Target, a thioredoxin-dependent peroxiredoxin from Actinomycetota: MPELQVGDLAPEFSLIGTGGRPYRVREFAGNPIVLAFYPDDFSPVCTTQLRAYSASIDDFTQLGAVMLGISPQSLVSHESFTERLGIRFPLLCDEDRSVARNYGVLGPLGFYRRSVFVLDRGQRISYCHVSRAGLTFRSSDELLRAVQEAIDGSVDGPPRRG

Starting design, a 63-residue helical minibinder: HYSGEFMRDFMPLFRMFLKAYISGDRKDERELERQMRELLKKYPEHSRAEVVELVRQYFHPLI

This is the structural model for those sequences.
Amino acid sequence: MPELQVGDLAPEFSLIGTGGRPYRVREFAGNPIVLAFYPDDFSPVCTTQLRAYSASIDDFTQLGAVMLGISPQSLVSHESFTERLGIRFPLLCDEDRSVARNYGVLGPLGFYRRSVFVLDRGQRISYCHVSRAGLTFRSSDELLRAVQEAIDGSVDGPPRRG
Amino acid sequence: HYSGEFMRDFMPLFRMFLKAYISGDRKDERELERQMRELLKKYPEHSRAEVVELVRQYFHPLI
Repeated sequence: MPELQVGDLAPEFSLIGTGGRPYRVREFAGNPIVLAFYPDDFSPVCTTQLRAYSASIDDFTQLGAVMLGISPQSLVSHESFTERLGIRFPLLCDEDRSVARNYGVLGPLGFYRRSVFVLDRGQRISYCHVSRAGLTFRSSDELLRAVQEAIDGSVDGPPRRG
Repeated sequence: HYSGEFMRDFMPLFRMFLKAYISGDRKDERELERQMRELLKKYPEHSRAEVVELVRQYFHPLI
């Protein structure tokens, strides 16, 4: 089966997130969206990653971007992780891993491969990184550039189809 | 809650899987995952959720 590519329409989803409410990806149409798929609450690399993104959240918001973290852990776990680390964006609960499967980021034994997608205002994937196995994550600066490119790609020029 | 026999069968295979995963060897990773799933058929008393949690404990400090 083909994997998701830059230019593809991002798969639809609705997941419960921190605060106990549903988050539908389509509710953010009109904004760039950063989707950060991370494997495990409270793990060392995930902790460093999400703290870094929280420290930069005002920069993302200045560009009109929405940041969403997604992992298979429960709402209770996500809320505890958020409170402990001071995470400044919603964490969504993909407990059955169906969203990770549809995005092609579900790894072995039910673990996510750490991944980031940037969606443009039209909900098309403009940037995608799926980690092979490294102990590193994409920096906020790289993601901010990807968001800026998603915005710039929506130029006022010849009509676009879809 | 895992039997000693299960742990003796599972852990060597899981350690090889971990090495393949960390090094990015997806061919070995997939094959070792397949072998672990076949092994788990011999231990139906251990639920899939229990095995995932065991595996998570070893992955957690690495991710």

The site has two parts. On one side, target Pro108, Leu109 and Phe111 form a hydrophobic patch flanked by Arg113, and all three binder helices reach it. On the other, a target loop running from Pro39 to Ser43 presents the acidic Asp40 and leads into a helix bearing Val45 and Cys46, near the binder's C-terminus. All structures and outcomes here are computed, and none rests on a binding measurement. Each mutant is built from, and compared with, the best design so far, called the parent.

The first mutant is Glu29→Gln/Arg56→Leu. In helix 2, Glu29 lies against target Pro108 and forms a salt bridge with Arg113; in helix 3, Arg56 pairs with target Asp40 and rests on Phe111. The changes are predicted to weaken binding, and no reliable pose emerges. Leaving Arg113 without its acidic partner and placing a nonpolar side chain beside Asp40 could both contribute.

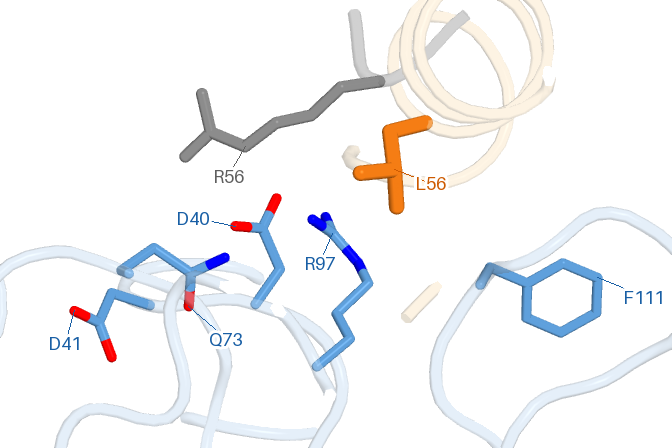
Binder Arg56→Leu near target Asp40 and Phe111, with the old side chain gray, the new one orange and target residues blue. These views use one predicted model apiece and draw its polar contacts as dashes; the description keeps to bonds found in a majority of the models.

Glu33→Tyr/His60→Lys alters helices 2 and 3. Glu33 touches target Pro108 and Leu109, hydrogen-bonding to the latter's backbone, while His60 hydrogen-bonds to target Asp40 and the Phe42 backbone. Computed binding is about level, and the parent stays. Tyr33 keeps the packing without the hydrogen bond; Lys60 forms a salt bridge with Asp40 and bonds to the target's Asp41 backbone. Gains and losses may roughly cancel.

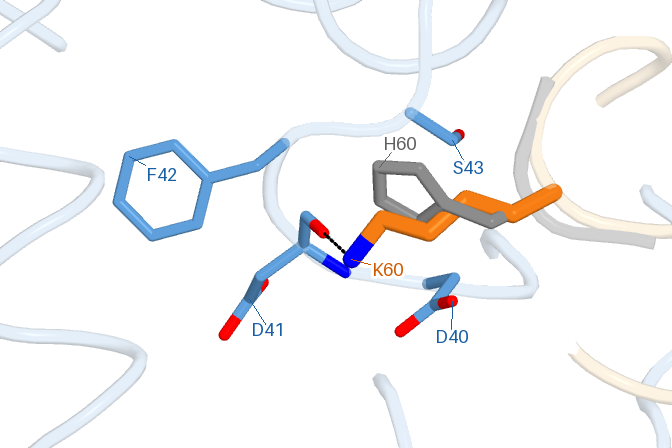
Binder His60→Lys beside target Asp40, Asp41, Phe42 and Ser43.

In Ile22→Met/Arg56→Glu, a helix 1 residue that grazes target Ala133 changes along with the arginine paired to target Asp40. This mutant underperforms badly in silico and cannot be placed with confidence. Repulsion between Glu56 and Asp40 is a likely cause, though Met22 may share the blame.

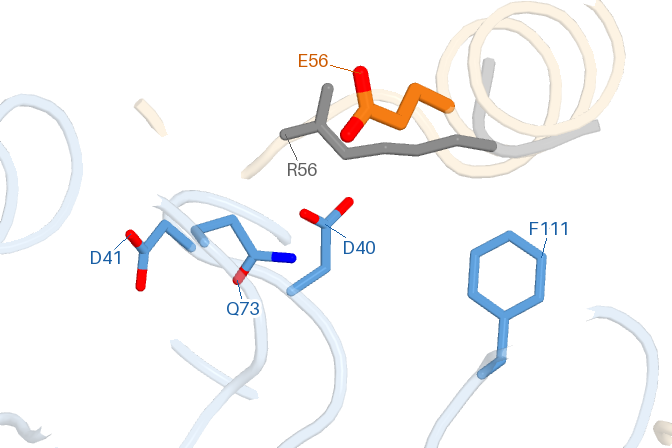
Binder Arg56→Glu, laid onto the parent's pose, near target Asp40 and Phe111.

Glu33→Ser/Leu62→Arg replaces the glutamate on target Pro108 and Leu109, and a helix 3 leucine that brushes target Val45 and Leu135. Computed binding goes down sharply, leaving no dependable model of the complex. Serine may be too small to keep the packing that tyrosine preserved, and arginine brings charge to nonpolar neighbors.

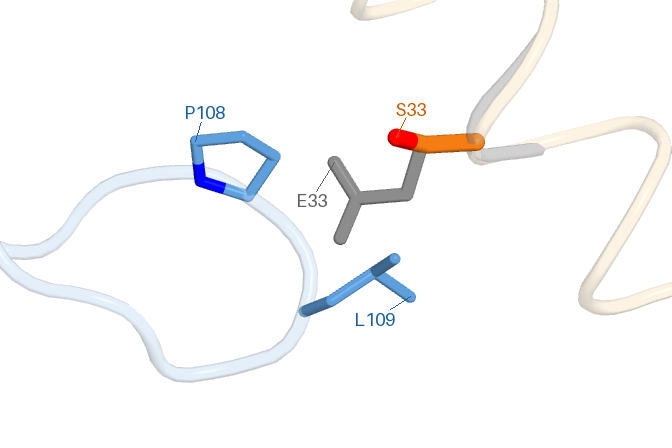
Binder Glu33→Ser, overlaid on the parent's pose, with target Pro108 and Leu109.

Both changes in Glu29→Ala/Glu33→Phe fall in helix 2, where Glu29 pairs with target Arg113 and Glu33 bonds to the target's Leu109 backbone. Together they are expected to hurt, and the binding mode is uncertain. Since an aromatic residue at 33 was tolerated earlier, suspicion falls on the loss of an acid near Arg113.

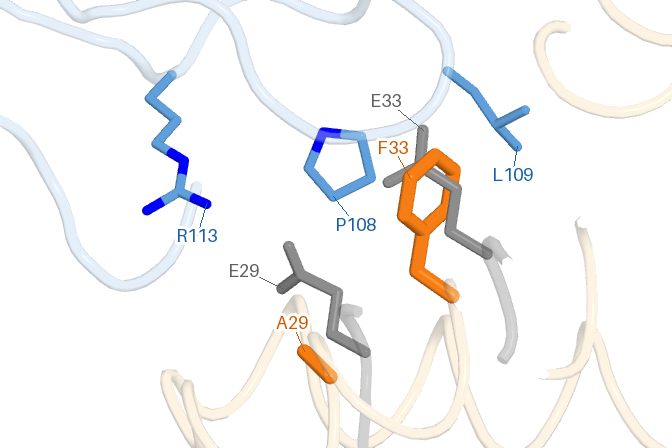
Binder Glu33→Phe and Glu29→Ala with target Pro108, Leu109 and Arg113.

Ile22→Tyr/Arg56→Leu enlarges the residue next to target Ala133 and removes the arginine on target Asp40 and Phe111. The pair is predicted to be very harmful, with no trustworthy pose. The drop exceeds that of the other Leu56 mutant, hinting that tyrosine fits poorly at 22, although neither change is tested alone.

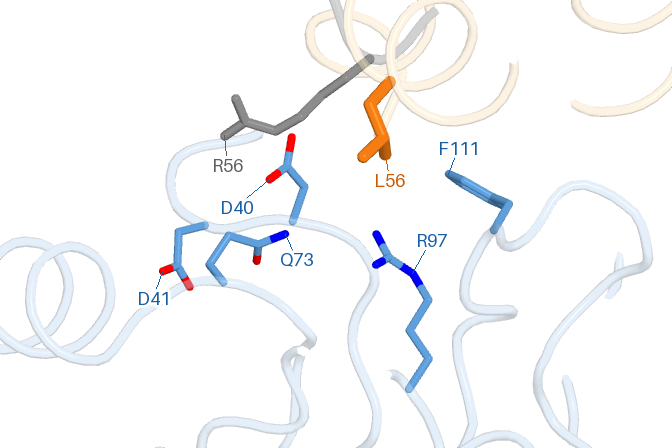
Binder Arg56→Leu among target Asp40, Asp41, Gln73, Arg97 and Phe111.

Next comes Tyr21→Glu/Arg56→Tyr. Tyr21, in helix 1, rests on target Pro108, and Arg56 makes the salt bridge to target Asp40. Computed binding goes up sharply, and this mutant becomes the parent. Glu21 still touches Pro108 and adds a salt bridge to target Arg113, which also hydrogen-bonds to the backbone of binder Ala20 and Glu21. Tyr56 hydrogen-bonds to Asp40 and lies on target Phe111. Binder Phe17 now reaches Phe111 and Ala20 meets Pro108, while Glu29 lets go of Arg113 and both Glu29 and Glu33 leave Pro108. Helix 1 seems to seat better by taking over Arg113, but the credit belongs to the pair.

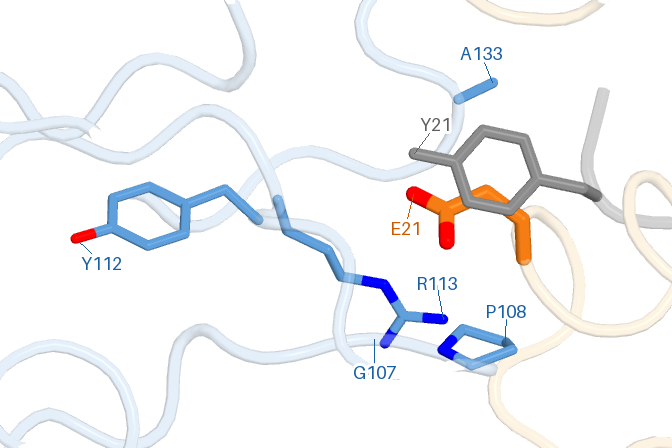
Binder Tyr21→Glu with target Pro108, Tyr112 and Arg113.

Val52→Met/Val55→Ala changes two helix 3 valines that sit against target Phe111, with Val55 also touching target Leu109. The mutant is predicted to weaken binding greatly, and its placement is unresolved. Alanine probably leaves a gap over the hydrophobic patch, while the longer methionine may crowd it.

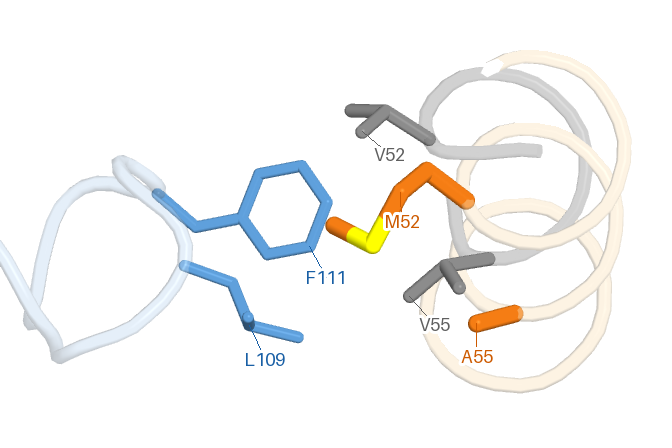
Binder Val55→Ala and Val52→Met beside target Leu109 and Phe111.

Arg8→Lys/Ile63→Val involves a helix 1 residue with no persistent target contact and the terminal isoleucine, which touches target Pro39 and hydrogen-bonds through its backbone to Ser43, Val45, Cys46 and Arg114. The swap is predicted to be harmless but brings no gain, so the parent stays. Val63 keeps all these contacts, as befits a grip made mostly by the main chain.

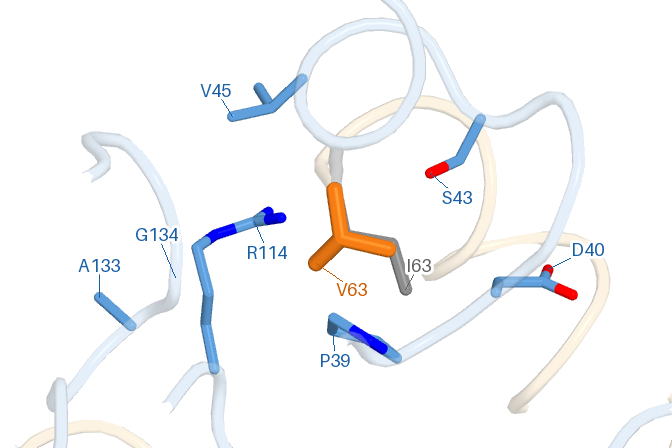
Binder Ile63→Val with target Pro39, Ser43, Val45 and Arg114.

Tyr56→Asn/Leu62→Val shrinks the residue on target Asp40 and Phe111, and the one skimming target Val45, Gly134 and Leu135. Computed binding hardly moves, and neither change is kept. Asn56 retains Phe111 but loses Asp40, and Val62 remains in light contact. The tyrosine's hydrogen bond thus looks dispensable, which points toward Glu21 as the main source of the earlier gain.

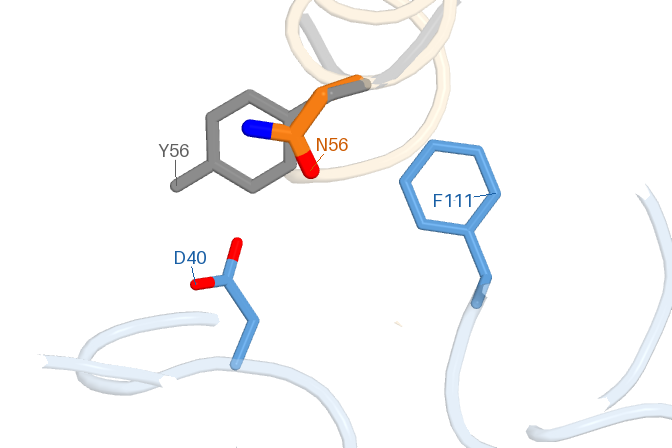
Binder Tyr56→Asn next to target Asp40 and Phe111.

Ile22→Gln/Arg48→Leu alters two peripheral residues: Ile22 now grazes target Arg132, and Arg48, in helix 3, just reaches target Leu109. The pair is expected to hurt badly, and no convincing pose is found. Such slight contacts do not explain the loss.

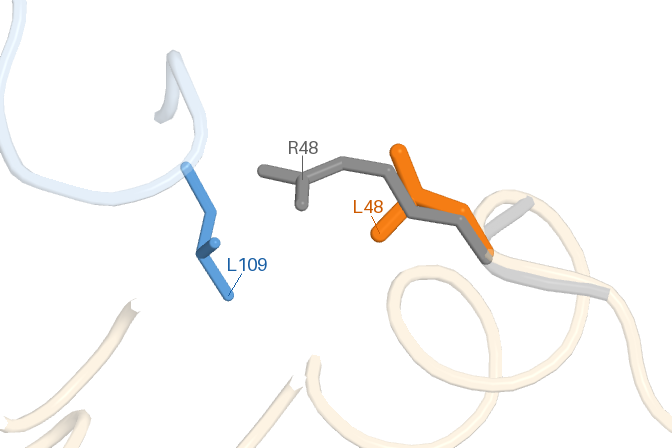
Binder Arg48→Leu, laid onto the parent's pose, near target Leu109.

In Leu32→Arg/Phe59→Asp, the helix 2 leucine on target Leu109 and the helix 3 ring on target Phe111 both become charged. This mutant underperforms by a wide margin in silico, with no settled position on the target. Burying charges against nonpolar side chains is costly, so either change could be responsible.

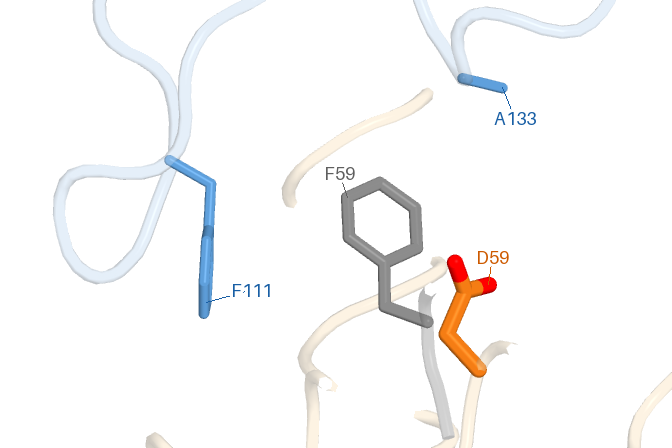
Binder Phe59→Asp, superposed on the parent's pose, with target Phe111 and Ala133.

Phe17→Leu/Ile22→Tyr is confined to helix 1, where Phe17 spans target Pro108, Leu109 and Phe111, and Ile22 brushes target Arg132. Computed binding goes down steeply. Leu17 makes no lasting contact, and Tyr22 only grazes target Ala133. Binder Ala20 leaves Pro108, and the backbone hydrogen bonds to target Arg113 vanish, although binder Glu29 regains its salt bridge. The smaller residue at 17, the bulkier one at 22, or both appear to unseat the helix.

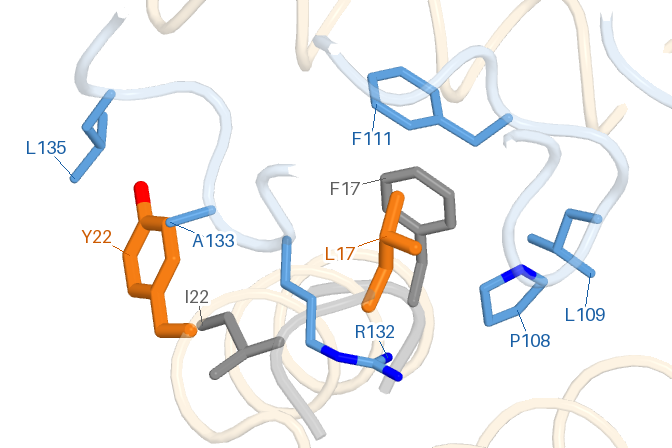
Binder Phe17→Leu and Ile22→Tyr with target Pro108, Leu109, Phe111, Arg132 and Ala133.

Ala20→Leu/Leu62→Glu follows. Ala20 sits on target Pro108 with its backbone bonded to Arg113, and Leu62 lightly touches target Val45, Gly134 and Leu135. The changes are predicted to be very harmful, and the complex is poorly defined. Leucine may hold helix 1 too far from the target, while glutamate puts a charge in nonpolar surroundings.

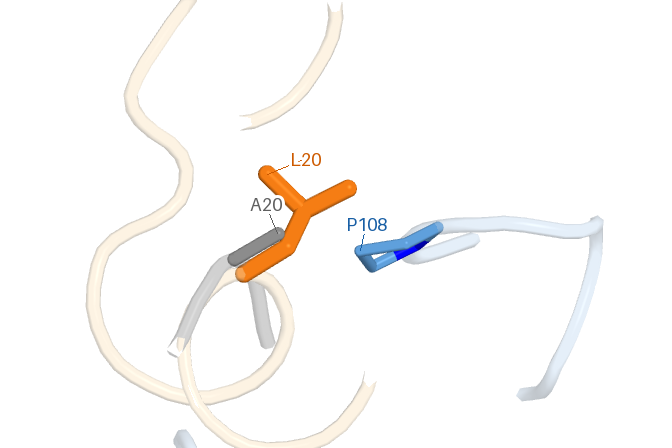
Binder Ala20→Leu, overlaid on the parent's pose, beside target Pro108.

Val52→Phe/His60→Gly replaces a valine on target Phe111 and the histidine that bonds to target Asp40 and lies along Phe42 and Ser43. The mutant is predicted to weaken binding substantially. Phe52 reaches target Leu109 as well as Phe111, but Gly60 only skims target Ser43 and Pro44. Lost loop contacts and glycine's low helix propensity are plausible causes, though bulk at 52 may also count.

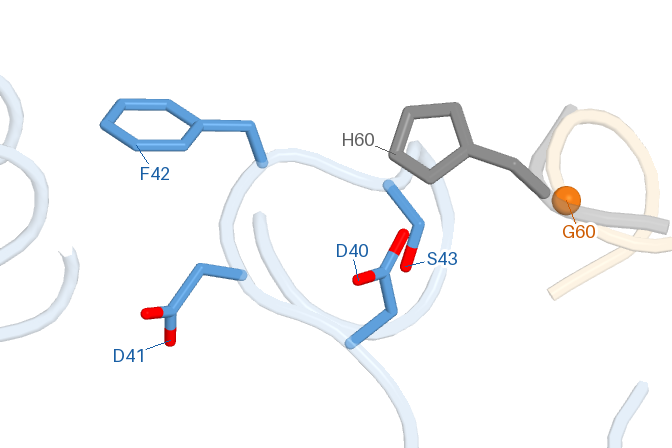
Binder His60→Gly alongside target Asp40, Asp41, Phe42 and Ser43.

Arg48→Val/Leu62→Trp changes residues at the edge of the site, the first near target Leu109 and the second near target Val45 and Leu135. Computed binding falls far below the parent's, and no pose is reliable. The contacts offer little explanation; a β-branched residue and a large ring might disturb helix 3 or its fit.

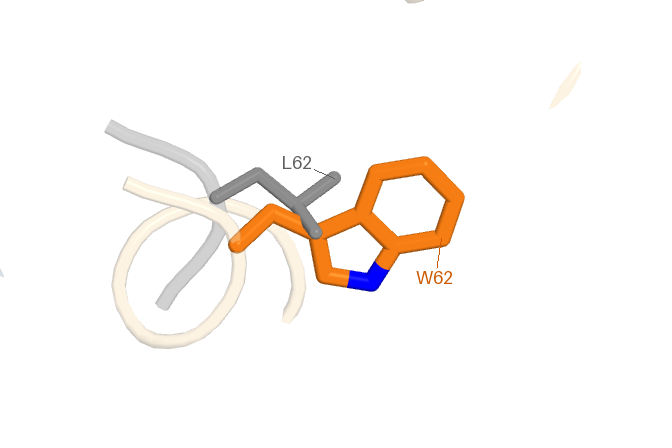
Binder Leu62→Trp, laid onto the parent's pose, with no target residue close enough to draw.

Tyr56→Lys/Phe59→Tyr alters two rings that lie on target Phe111, of which Tyr56 also hydrogen-bonds to target Asp40. The mutant outperforms the parent in silico and takes its place. Lys56 forms a salt bridge with Asp40, and both new side chains keep contact with Phe111. Lysine plausibly suits this spot by offering a hydrocarbon stem to the ring and a charged tip to the acid. Tyr59 shows no new contact, but its contribution cannot be separated.

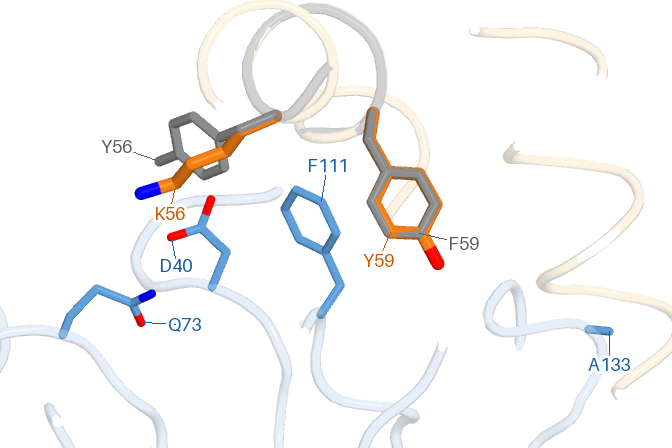
Binder Tyr56→Lys and Phe59→Tyr with target Asp40, Gln73, Phe111 and Ala133.

Phe17→Met/Leu32→Trp exchanges the ring spanning target Pro108, Leu109 and Phe111, and the leucine against target Leu109. This is expected to hurt severely, and the binder finds no clear placement. Methionine may cover the patch less well than a flat ring, and tryptophan may be too large for the space.

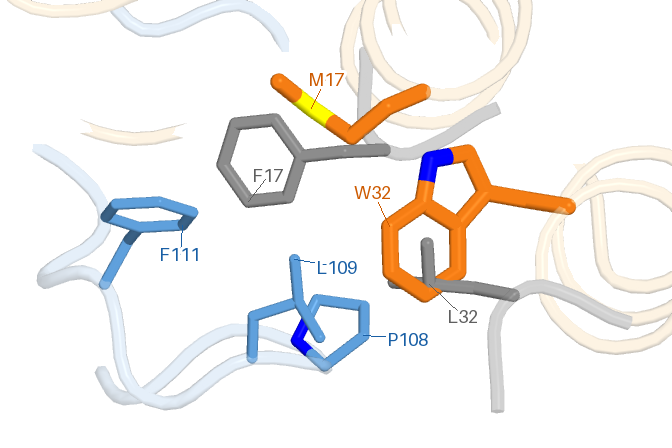
Binder Phe17→Met and Leu32→Trp near target Pro108, Leu109 and Phe111.

Ser23→Thr/Ile63→Val changes a helix 1 residue whose backbone bonds to target Arg132, along with the terminal residue on target Pro39. The pair is predicted to be harmless, with no gain, and is not carried forward. Both positions keep their contacts, probably because main-chain hydrogen bonds tolerate conservative substitutions.

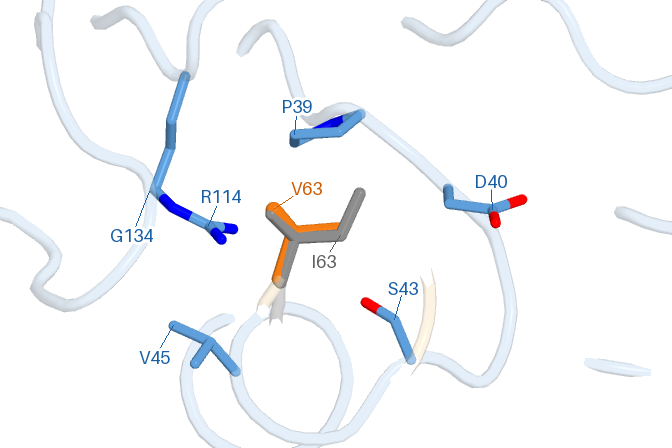
Binder Ile63→Val among target Pro39, Asp40, Ser43, Val45 and Arg114.

The best design overall carries Tyr21→Glu/Arg56→Lys/Phe59→Tyr. It has a confidently modelled interface and is predicted to bind far better than the starting design.

Final design: HYSGEFMRDFMPLFRMFLKAEISGDRKDERELERQMRELLKKYPEHSRAEVVELVKQYYHPLI

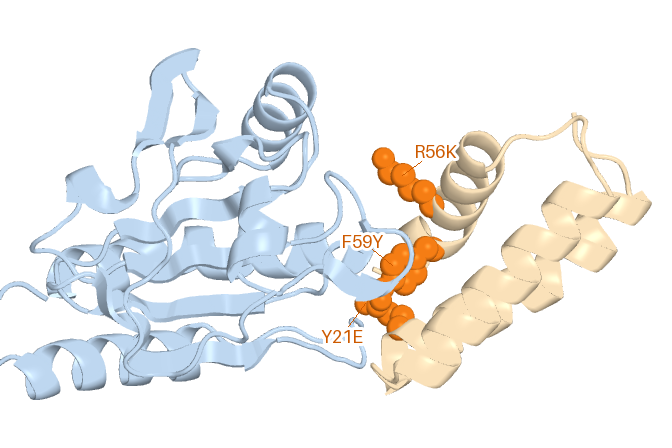
The final complex, with the target pale blue, the binder pale orange and side chains that differ from the start as orange spheres.

Against this target, the predictions favor a closely fitted hydrophobic surface over Pro108, Leu109 and Phe111. The binder supplies it with aromatic rings at 17 and 59 and the moderately sized Leu32, Met36, Val52 and Val55. They also favor an acid at binder position 21 for target Arg113, with a small residue at 20 that lets the helix 1 backbone approach the same arginine.

At target Asp40, the preferred binder residues are lysine at 56, where other polar side chains also serve, and histidine or lysine at 60. Isoleucine or valine at 63 holds the C-terminal backbone against target Ser43, Val45, Cys46 and Arg114.

The predictions disfavor charges or marked size changes over the hydrophobic patch and, at individual binder positions, glutamate or leucine at 56, glycine at 60, charged or bulky residues at 62, and the replacements tried for Ile22 and Arg48. Every mutant carries two changes, so each of these single-position preferences remains an inference.